# Editing a minibinder against a COQ10 START domain protein

The target is the coenzyme Q-binding protein COQ10 START domain-containing protein from a Chloroflexota bacterium.

Target sequence: MGAGRLGLTTYHFVTDWRFTAALQKVWSVVLDIERYPGWWKNFRRVQITRGDGKSVGSVIACEVRGSLPYSLNYALEVREAEEYRHILLRSTGDLVGTGRWEFSEAEPGIVKALYHWDVATTNPILNVVTPLAKGALARNHEQVMANGYAALRPHVES

Starting binder: DYALSFLNMAEYFKSKGFNTSEFIAALESFRRRARGMSPRRRRRSFKYIVRRLKRYLERELRRLEREGRPSNAEAIRNLSASIFFAEFVLAAD

Structure prediction before any mutation:
């Protein structure tokens, strides 16, 4: 059941990360989600609650803090995984919807990692103050992704 | 403007047992009278109500934080979000 069918405000974000790096290296670091709190500080806690965190059926509990004055807590379930190509995640909890990483070689030696985040918030305040919430959730997501990019680049491009 | 958003916010908190009836009444009265105000007076009048509501929500947040009960986590999160949006409105020119 999609979030839009429940009358919740939906958000659709696309982030394009580019690295001068080996595709396999970028893939390996992005999928090693348990290590996120060590370098992607917006991830306050990450716990694999089922599976290995990479294979279909794996479930990962996340606590993420961006520009909002509280953490977002959600669980990600791996729905599809194609090594070095893509991973599709289903989110439940504070954010409901889907996340999808797509990896490709944009040019020789340049990796493109494209992240689609298509979600609705279950926070009742954000759903009743819609004009203000759109900007706040967008800034929150943008900060989290910008921090991730800045931290990941030196890790994989060295 | 954002008056309907804050009315809905105050009603949400009333439904959760917070004493927000005076802010609901103030926001309803503001919405009825606003079309007869200059833009500057309208903005000032609205911000005054938002500031009073923000102070109330901050007091309630501090109370729940002092209680330290895990069952207050949702309320604390919702109060924090609401104070954040109040601050955004109050900072706007």
């Amino acid at each position: 059941m999609g979030a839009g069918r429940l009358g919740l405000t939906t958000y659709h974000f696309v982030t394009d990360w580019r690295f001068t790096a080996a595709l396999q290296k970028v893939w390996s670091v992005v999928l090693d989600i348990e290590r996120y709190p060590g370098w992607w500080k917006n991830f306050r806690r990450v716990q694999i609650t089922r599976g290995d965190g990479k294979s279909v059926g794996s479930v990962i509990a996340c606590e993420v803090r961006g520009s909002l004055p509280y953490s977002l807590n959600y669980a990600l379930e791996v729905r599809e995984a194609e090594e070095y190509r893509h991973i599709l995640l289903r989110s439940t909890g504070d954010l409901v919807g889907t996340g999808r990483w797509e990896f490709s070689e944009a040019e020789p030696g340049i990796v493109k990692a494209l992240y689609h985040w298509d979600v609705a918030t279950t926070n009742p305040i954000l759903n009743v103050v819609t004009p203000l919430a759109k900007g706040a959730l967008a800034r929150n997501h943008e900060q989290v992704m910008a921090n991730g990019y800045a931290a990941l680049r030196p890790h994989v491009e060295s | 403007d954002y008056a309907l958003s804050f009315l809905n916010m105050a009603e949400y908190f009333k439904s959760k047992g917070f004493n927000t009836s005076e802010f609901i009444a103030a926001l309803e009265s503001f919405r009825r009278r606003a079309r007869g105000m200059s833009p500057r007076r309208r903005r000032r009048s609205f911000k005054y109500i938002v500031r009073r509501l923000k102070r109330y929500l901050e007091r309630e947040l501090r109370r729940l934080e002092r209680e330290g009960r895990p069952s207050n986590a949702e309320a604390i999160r919702n109060l924090s979000a609401s104070i954040f949006f109040a601050e955004f409105v109050l900072a706007a020119d």

Nothing here was measured: every structure and outcome is a computed prediction.

## Step 1: Position 77

Is changing the binder's arginine 77 to lysine bad news for predicted binding?

Prediction: No, it is good news. This variant replaces the starting design as the reference, the best design so far, on which the next edit is made.

On the binder's fourth helix, Arg77 rests against the target's Tyr70 and forms a salt bridge with its Asp94. Lysine keeps the positive charge and both interactions, so the contacts do not explain the gain.

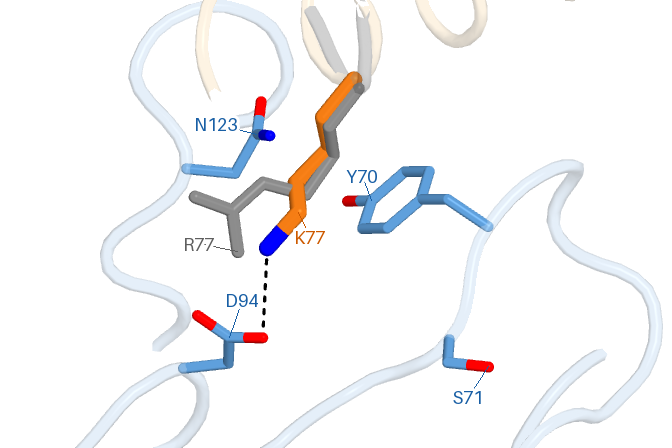
Arginine 77 to lysine near the target's Tyr70 and Asp94, with the old side chain gray, the new one orange and target residues blue. In every panel, a dashed line is a polar contact in that particular model; only those that persist from model to model count as bonds in the text.

## Step 2: Position 84

Does phenylalanine 84 to histidine enhance the binder's modelled binding?

Prediction: No, it reduces it sharply, and Phe84 stays.

Both rings, on the fourth helix, lie against Pro69 in a target loop. Histidine is smaller and more polar, so it may make a poorer cover for the nonpolar proline.

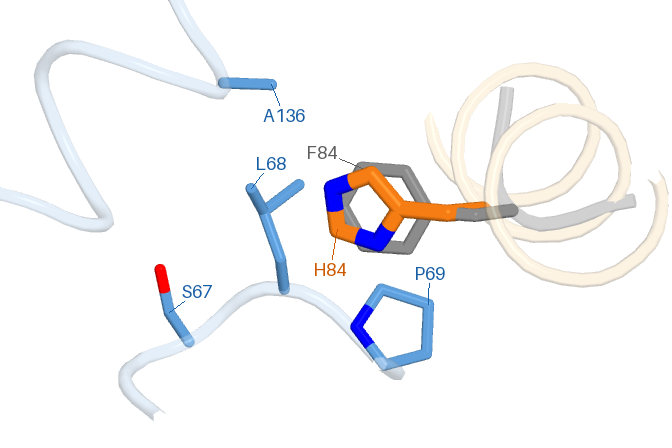
Phenylalanine 84 to histidine beside the target's Leu68 and Pro69.

## Step 3: Positions 77 and 88

With lysine 77 to alanine and phenylalanine 88 to tyrosine, is this predicted to be the better binder?

Prediction: No, it is far worse, and neither edit is kept.

Alanine loses the salt bridge to the target's Asp94 and only grazes its Tyr70. Further along the binder's helix, Tyr88 meets the target's Leu132 as phenylalanine did. The losses at 77 are the visible suspect, but the new hydroxyl at 88 could also contribute.

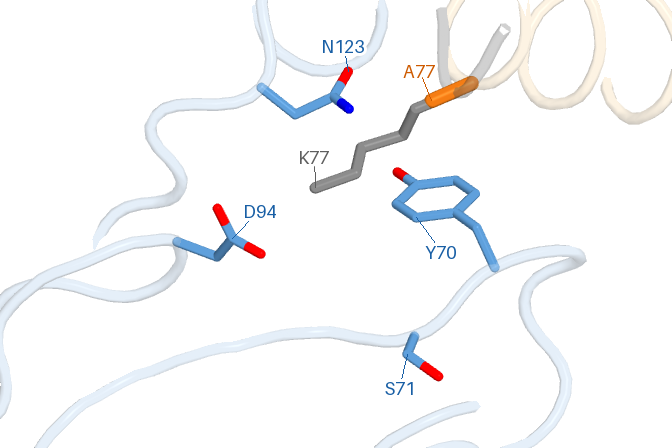
Lysine 77 to alanine near the target's Tyr70 and Asp94.

## Step 4: Positions 5 and 84

Do serine 5 to asparagine and phenylalanine 84 to tryptophan give better predicted affinity than the reference has?

Prediction: No, much poorer. The reference stands.

Ser5, on the binder's first helix, touches the target's Val129, while Phe84 covers its Pro69. Both replacements are bulkier and might crowd these sites, but the variant cannot be placed reliably on the target, so its contacts are unknown.

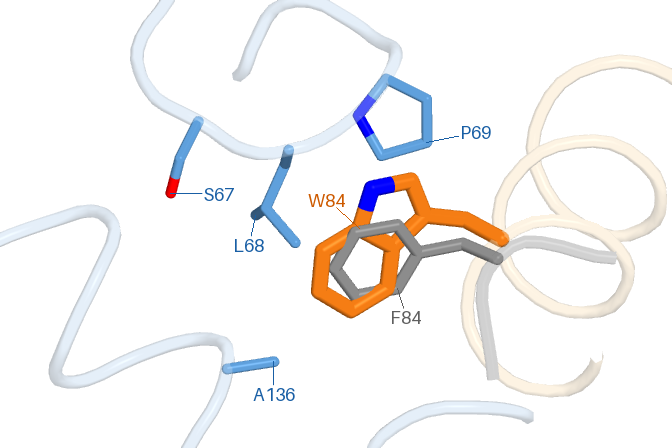
Phenylalanine 84 to tryptophan near the target's Leu68 and Pro69.

## Step 5: Position 78

After asparagine 78 to aspartate, does predicted binding go down?

Prediction: Yes, it goes down, so Asn78 remains.

The binder's Asn78 hydrogen-bonds to the target's Asn123 and lies against Pro124 and Ile125 in the adjoining helix. Aspartate retains only the Ile125 contact. It has nearly the same shape, but its charged side chain cannot donate a hydrogen bond and may suit this partly nonpolar spot less well.

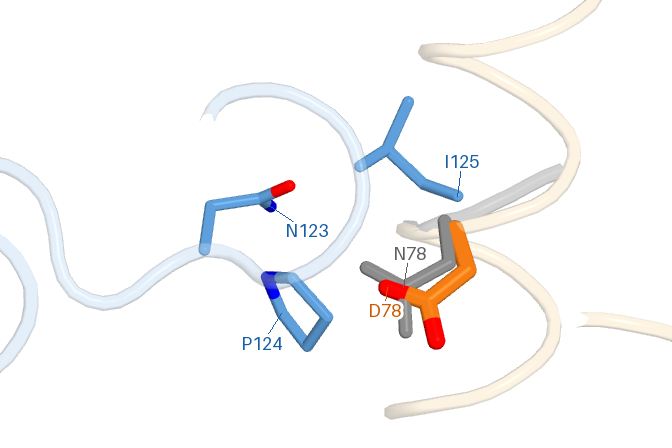
Asparagine 78 to aspartate beside the target's Asn123, Pro124 and Ile125.

## Step 6: Positions 6 and 84

Are phenylalanine 6 to leucine and phenylalanine 84 to isoleucine bad news for modelled binding?

Prediction: Yes, very bad news. Both are dropped.

In the reference, the binder's Phe6 meets the target's Leu132, and Phe84 meets its Pro69. The replacements stay hydrophobic but lack broad, flat rings, which may matter at either site. With no trustworthy arrangement for the complex, that remains a guess.

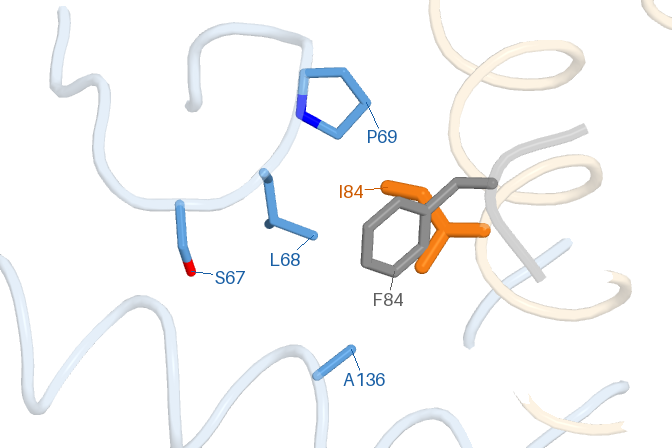
Phenylalanine 84 to isoleucine near the target's Leu68 and Pro69.

## Step 7: Positions 78 and 88

Does combining asparagine 78 to serine with phenylalanine 88 to tyrosine enhance predicted binding?

Prediction: No, it reduces it, and the reference is unchanged.

Like aspartate, the short serine keeps the target's Ile125 but loses Pro124 and the hydrogen bond to Asn123. The binder's Tyr88 still meets the target's Leu132. On the first helix, Asn8 gains a hydrogen bond to the backbone of the target's Val128, while Met9 leaves its Ile125. The new bond apparently does not compensate, though the two edits cannot be separated.

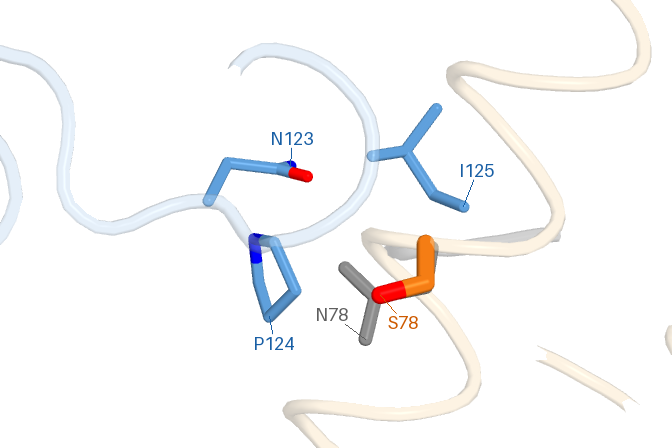
Asparagine 78 to serine beside the target's Asn123, Pro124 and Ile125.

## Step 8: Positions 82 and 85

Is the variant with serine 82 to leucine and phenylalanine 85 to tyrosine predicted to be the better binder?

Prediction: No, it is far worse and is set aside.

The binder's Ser82 only brushes the target's Ile125, but Phe85 sits among the target's Ile125, Leu126, Val129, Leu132, Ala133 and Ala136. A hydroxyl could be costly to bury in this hydrophobic patch, or Leu82 could crowd its edge. The modelled complex is too uncertain to tell.

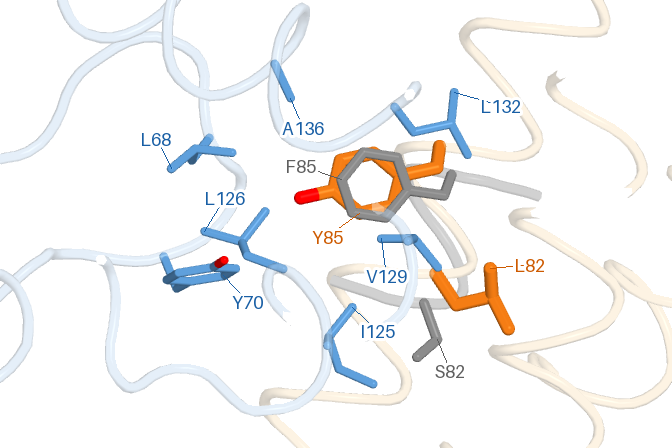
Phenylalanine 85 to tyrosine and serine 82 to leucine near the target's Ile125, Leu126, Val129 and Leu132.

## Step 9: Positions 80 and 84

Do serine 80 to arginine and phenylalanine 84 to tyrosine improve on the reference's predicted affinity?

Prediction: Yes, they improve it, and both enter the reference.

Ser80 hardly reaches the target's Pro69, whereas the long arginine lies against it. Tyr84 keeps a six-membered aromatic ring on the same proline, although the binder's Phe85 loses touch with the target's Ala133. Fuller coverage of the loop is a plausible reason, but the credit belongs to the pair.

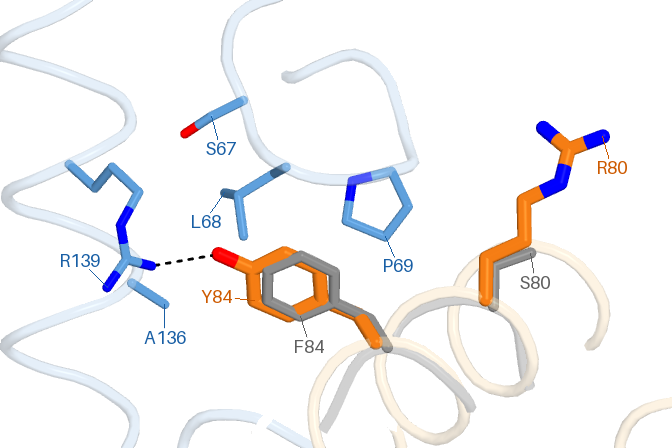
Phenylalanine 84 to tyrosine and serine 80 to arginine near the target's Pro69 and Arg139.

## Step 10: Positions 12 and 78

After tyrosine 12 to glutamate and asparagine 78 to tyrosine, does modelled binding fall?

Prediction: Yes, steeply. Neither edit survives.

On the binder's first helix, Glu12 still touches the target's Pro124 and Ile125, but offers these nonpolar residues a charge in place of a ring. Tyr78 touches both, plus the target's Asn123, without the former hydrogen bond. The binder's Ala81 and Phe85 both leave Ile125, though Phe85 regains the target's Ala133. Either edit could be disturbing the fit around Ile125.

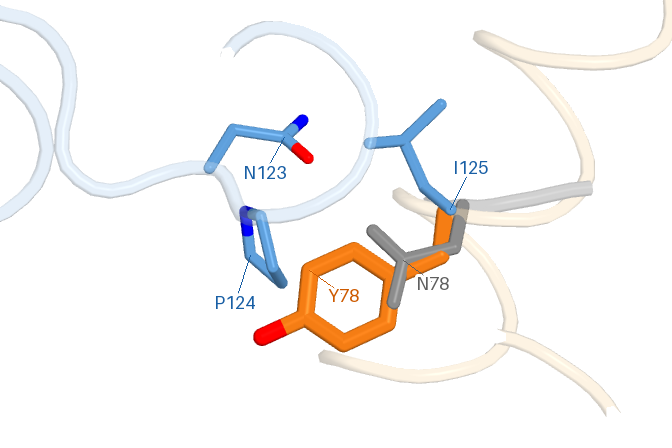
Asparagine 78 to tyrosine beside the target's Asn123, Pro124 and Ile125.

## Step 11: Positions 13 and 88

Are phenylalanine 13 to leucine and phenylalanine 88 to tryptophan bad news for predicted binding?

Prediction: No, they are good news, and the reference takes both.

The binder's Leu13 preserves the contact with the target's Ile125. Trp88 keeps the target's Leu132 and extends along that helix to Gly135, Ala136 and Arg139, while the binder's Tyr84 also reaches Ala136. Small glycine and alanine residues leave room for a broad ring, which may explain the gain, though Leu13 could contribute.

Meanwhile, the binder's Ala81 leaves the target's Tyr70, and Asn78 loses the target's Pro124 and its hydrogen bond to Asn123. That bond is evidently dispensable in this design.

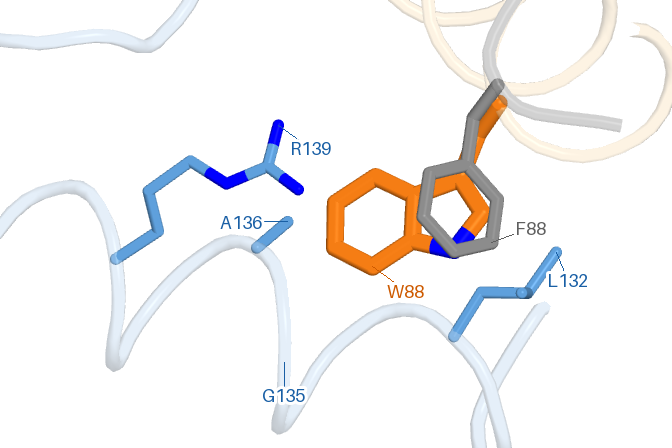
Phenylalanine 88 to tryptophan beside the target's Leu132, Gly135, Ala136 and Arg139.

## Step 12: Positions 80 and 85

Do arginine 80 to asparagine and phenylalanine 85 to glutamine enhance computed binding?

Prediction: No, they greatly reduce it, and both are discarded.

Asparagine has less reach toward the target's Pro69, and glutamine replaces the ring in the hydrophobic patch with a polar amide. Either could be costly, but no dependable binding arrangement emerges to show what is lost.

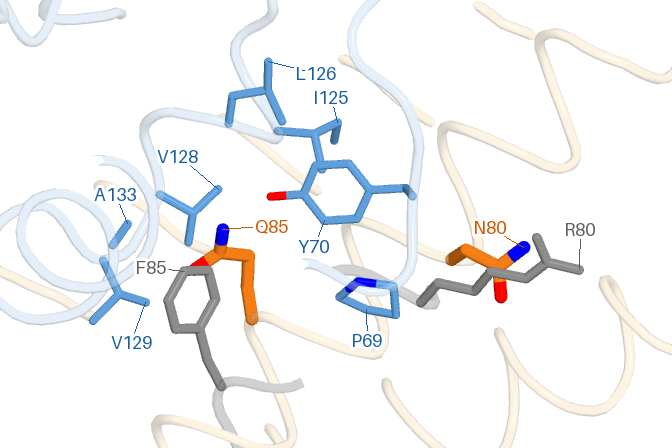
Phenylalanine 85 to glutamine and arginine 80 to asparagine near the target's Pro69, Ile125 and Val129.

## Step 13: Positions 74 and 84

With glutamate 74 to leucine and tyrosine 84 to arginine, is this predicted to be the better binder?

Prediction: No, it is far worse. The reference holds.

The binder's Glu74 only skims the target's Pro124. Tyr84, by now, lies against the target's Pro69 and Ala136 and hydrogen-bonds to its Arg139. Arginine would remove the ring and bring like charges together. This is only an inference, since the variant's placement is unreliable and Leu74 comes with it.

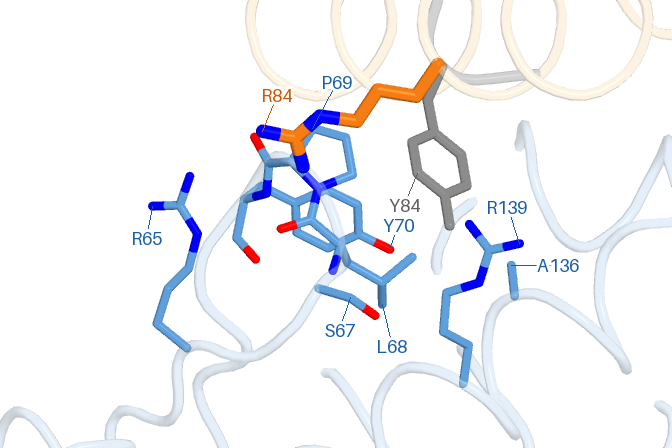
Tyrosine 84 to arginine, laid onto the earlier design's pose, near the target's Pro69, Ala136 and Arg139.

## Step 14: Position 81

Does alanine 81 to methionine give better predicted affinity than the reference has?

Prediction: Yes, better affinity, and Met81 is carried forward.

The binder's Ala81 touches only the target's Ile125. Methionine reaches Leu68, Pro69 and Tyr70 in the target's loop as well as Ile125 and Leu126 in its helix. This flexible, nonpolar chain probably fills space that alanine left empty.

Elsewhere, the binder's Phe6 picks up the target's Leu132, and Tyr84 trades the target's Ala136 for Leu68. The gain comes despite the binder's Leu13 leaving Ile125 and Lys77 losing its salt bridge to the target's Asp94.

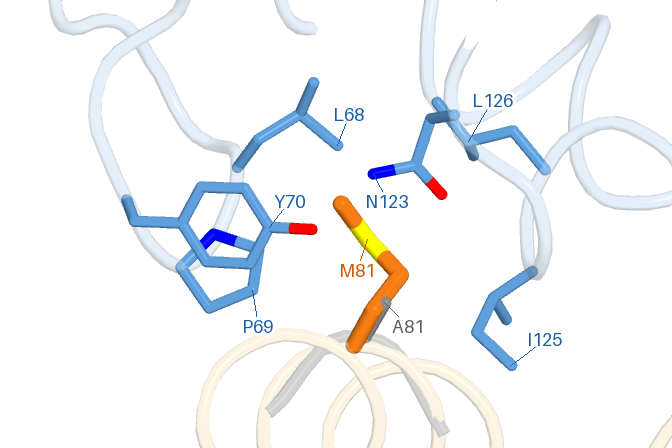
Alanine 81 to methionine among the target's Leu68, Pro69, Tyr70, Ile125 and Leu126.

## Step 15: Position 80

After arginine 80 to leucine, does predicted binding go down?

Prediction: Yes, a long way down, so Arg80 stays.

The binder's Arg80 now lies along the target's Pro69 and Tyr70. Leucine is shorter, branched and uncharged, so it may lack the reach or polarity that suits this loop. Its actual contacts are unknown, because the variant finds no convincing position on the target.

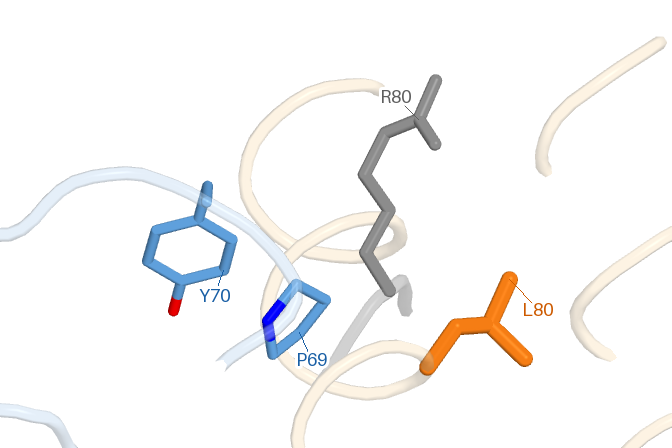
Arginine 80 to leucine, laid onto the earlier design's pose, near the target's Pro69 and Tyr70.

## What this target wants from a binder

The best design comes from step 14 and carries Leu13, Lys77, Arg80, Met81, Tyr84 and Trp88. It is predicted to bind far better than the starting design, and its interface is modelled with confidence.

Final binder: DYALSFLNMAEYLKSKGFNTSEFIAALESFRRRARGMSPRRRRRSFKYIVRRLKRYLERELRRLEREGRPSNAEAIKNLRMSIYFAEWVLAAD

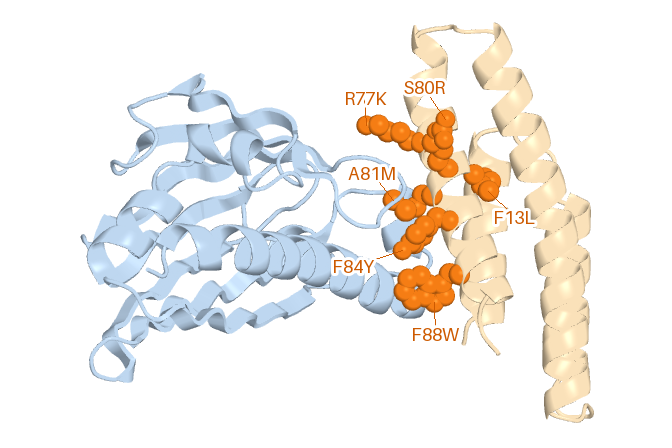
The whole final complex, with the target pale blue, the binder pale orange and side chains that differ from the start as orange spheres.

The predictions favor a largely hydrophobic face on the binder's fourth helix: methionine at 81 between the target's loop and helix, phenylalanine at 85 in the nonpolar patch, and tryptophan at 88 over the target's Gly135, Ala136 and Arg139. Against the target's loop from Leu68 to Tyr70, they favor long, positive side chains at binder positions 77 and 80 and a six-membered aromatic ring at 84. The gains involving Arg80, Tyr84 and Trp88 all come from paired edits. Asparagine remains the preferred residue at 78, while the binder's Tyr2, Ser5, Phe6, Asn8, Met9, Tyr12 and Val89 cover the target from Pro124 to Leu132.

The predictions argue most directly against aspartate at 78, leucine at 80 and histidine at 84. On paired evidence only, they also discourage more polar side chains at 85, tyrosine at 88, and tryptophan, isoleucine or arginine at 84. Overall, they favor filling the target's nonpolar surface, even at the cost of an individual hydrogen bond or salt bridge.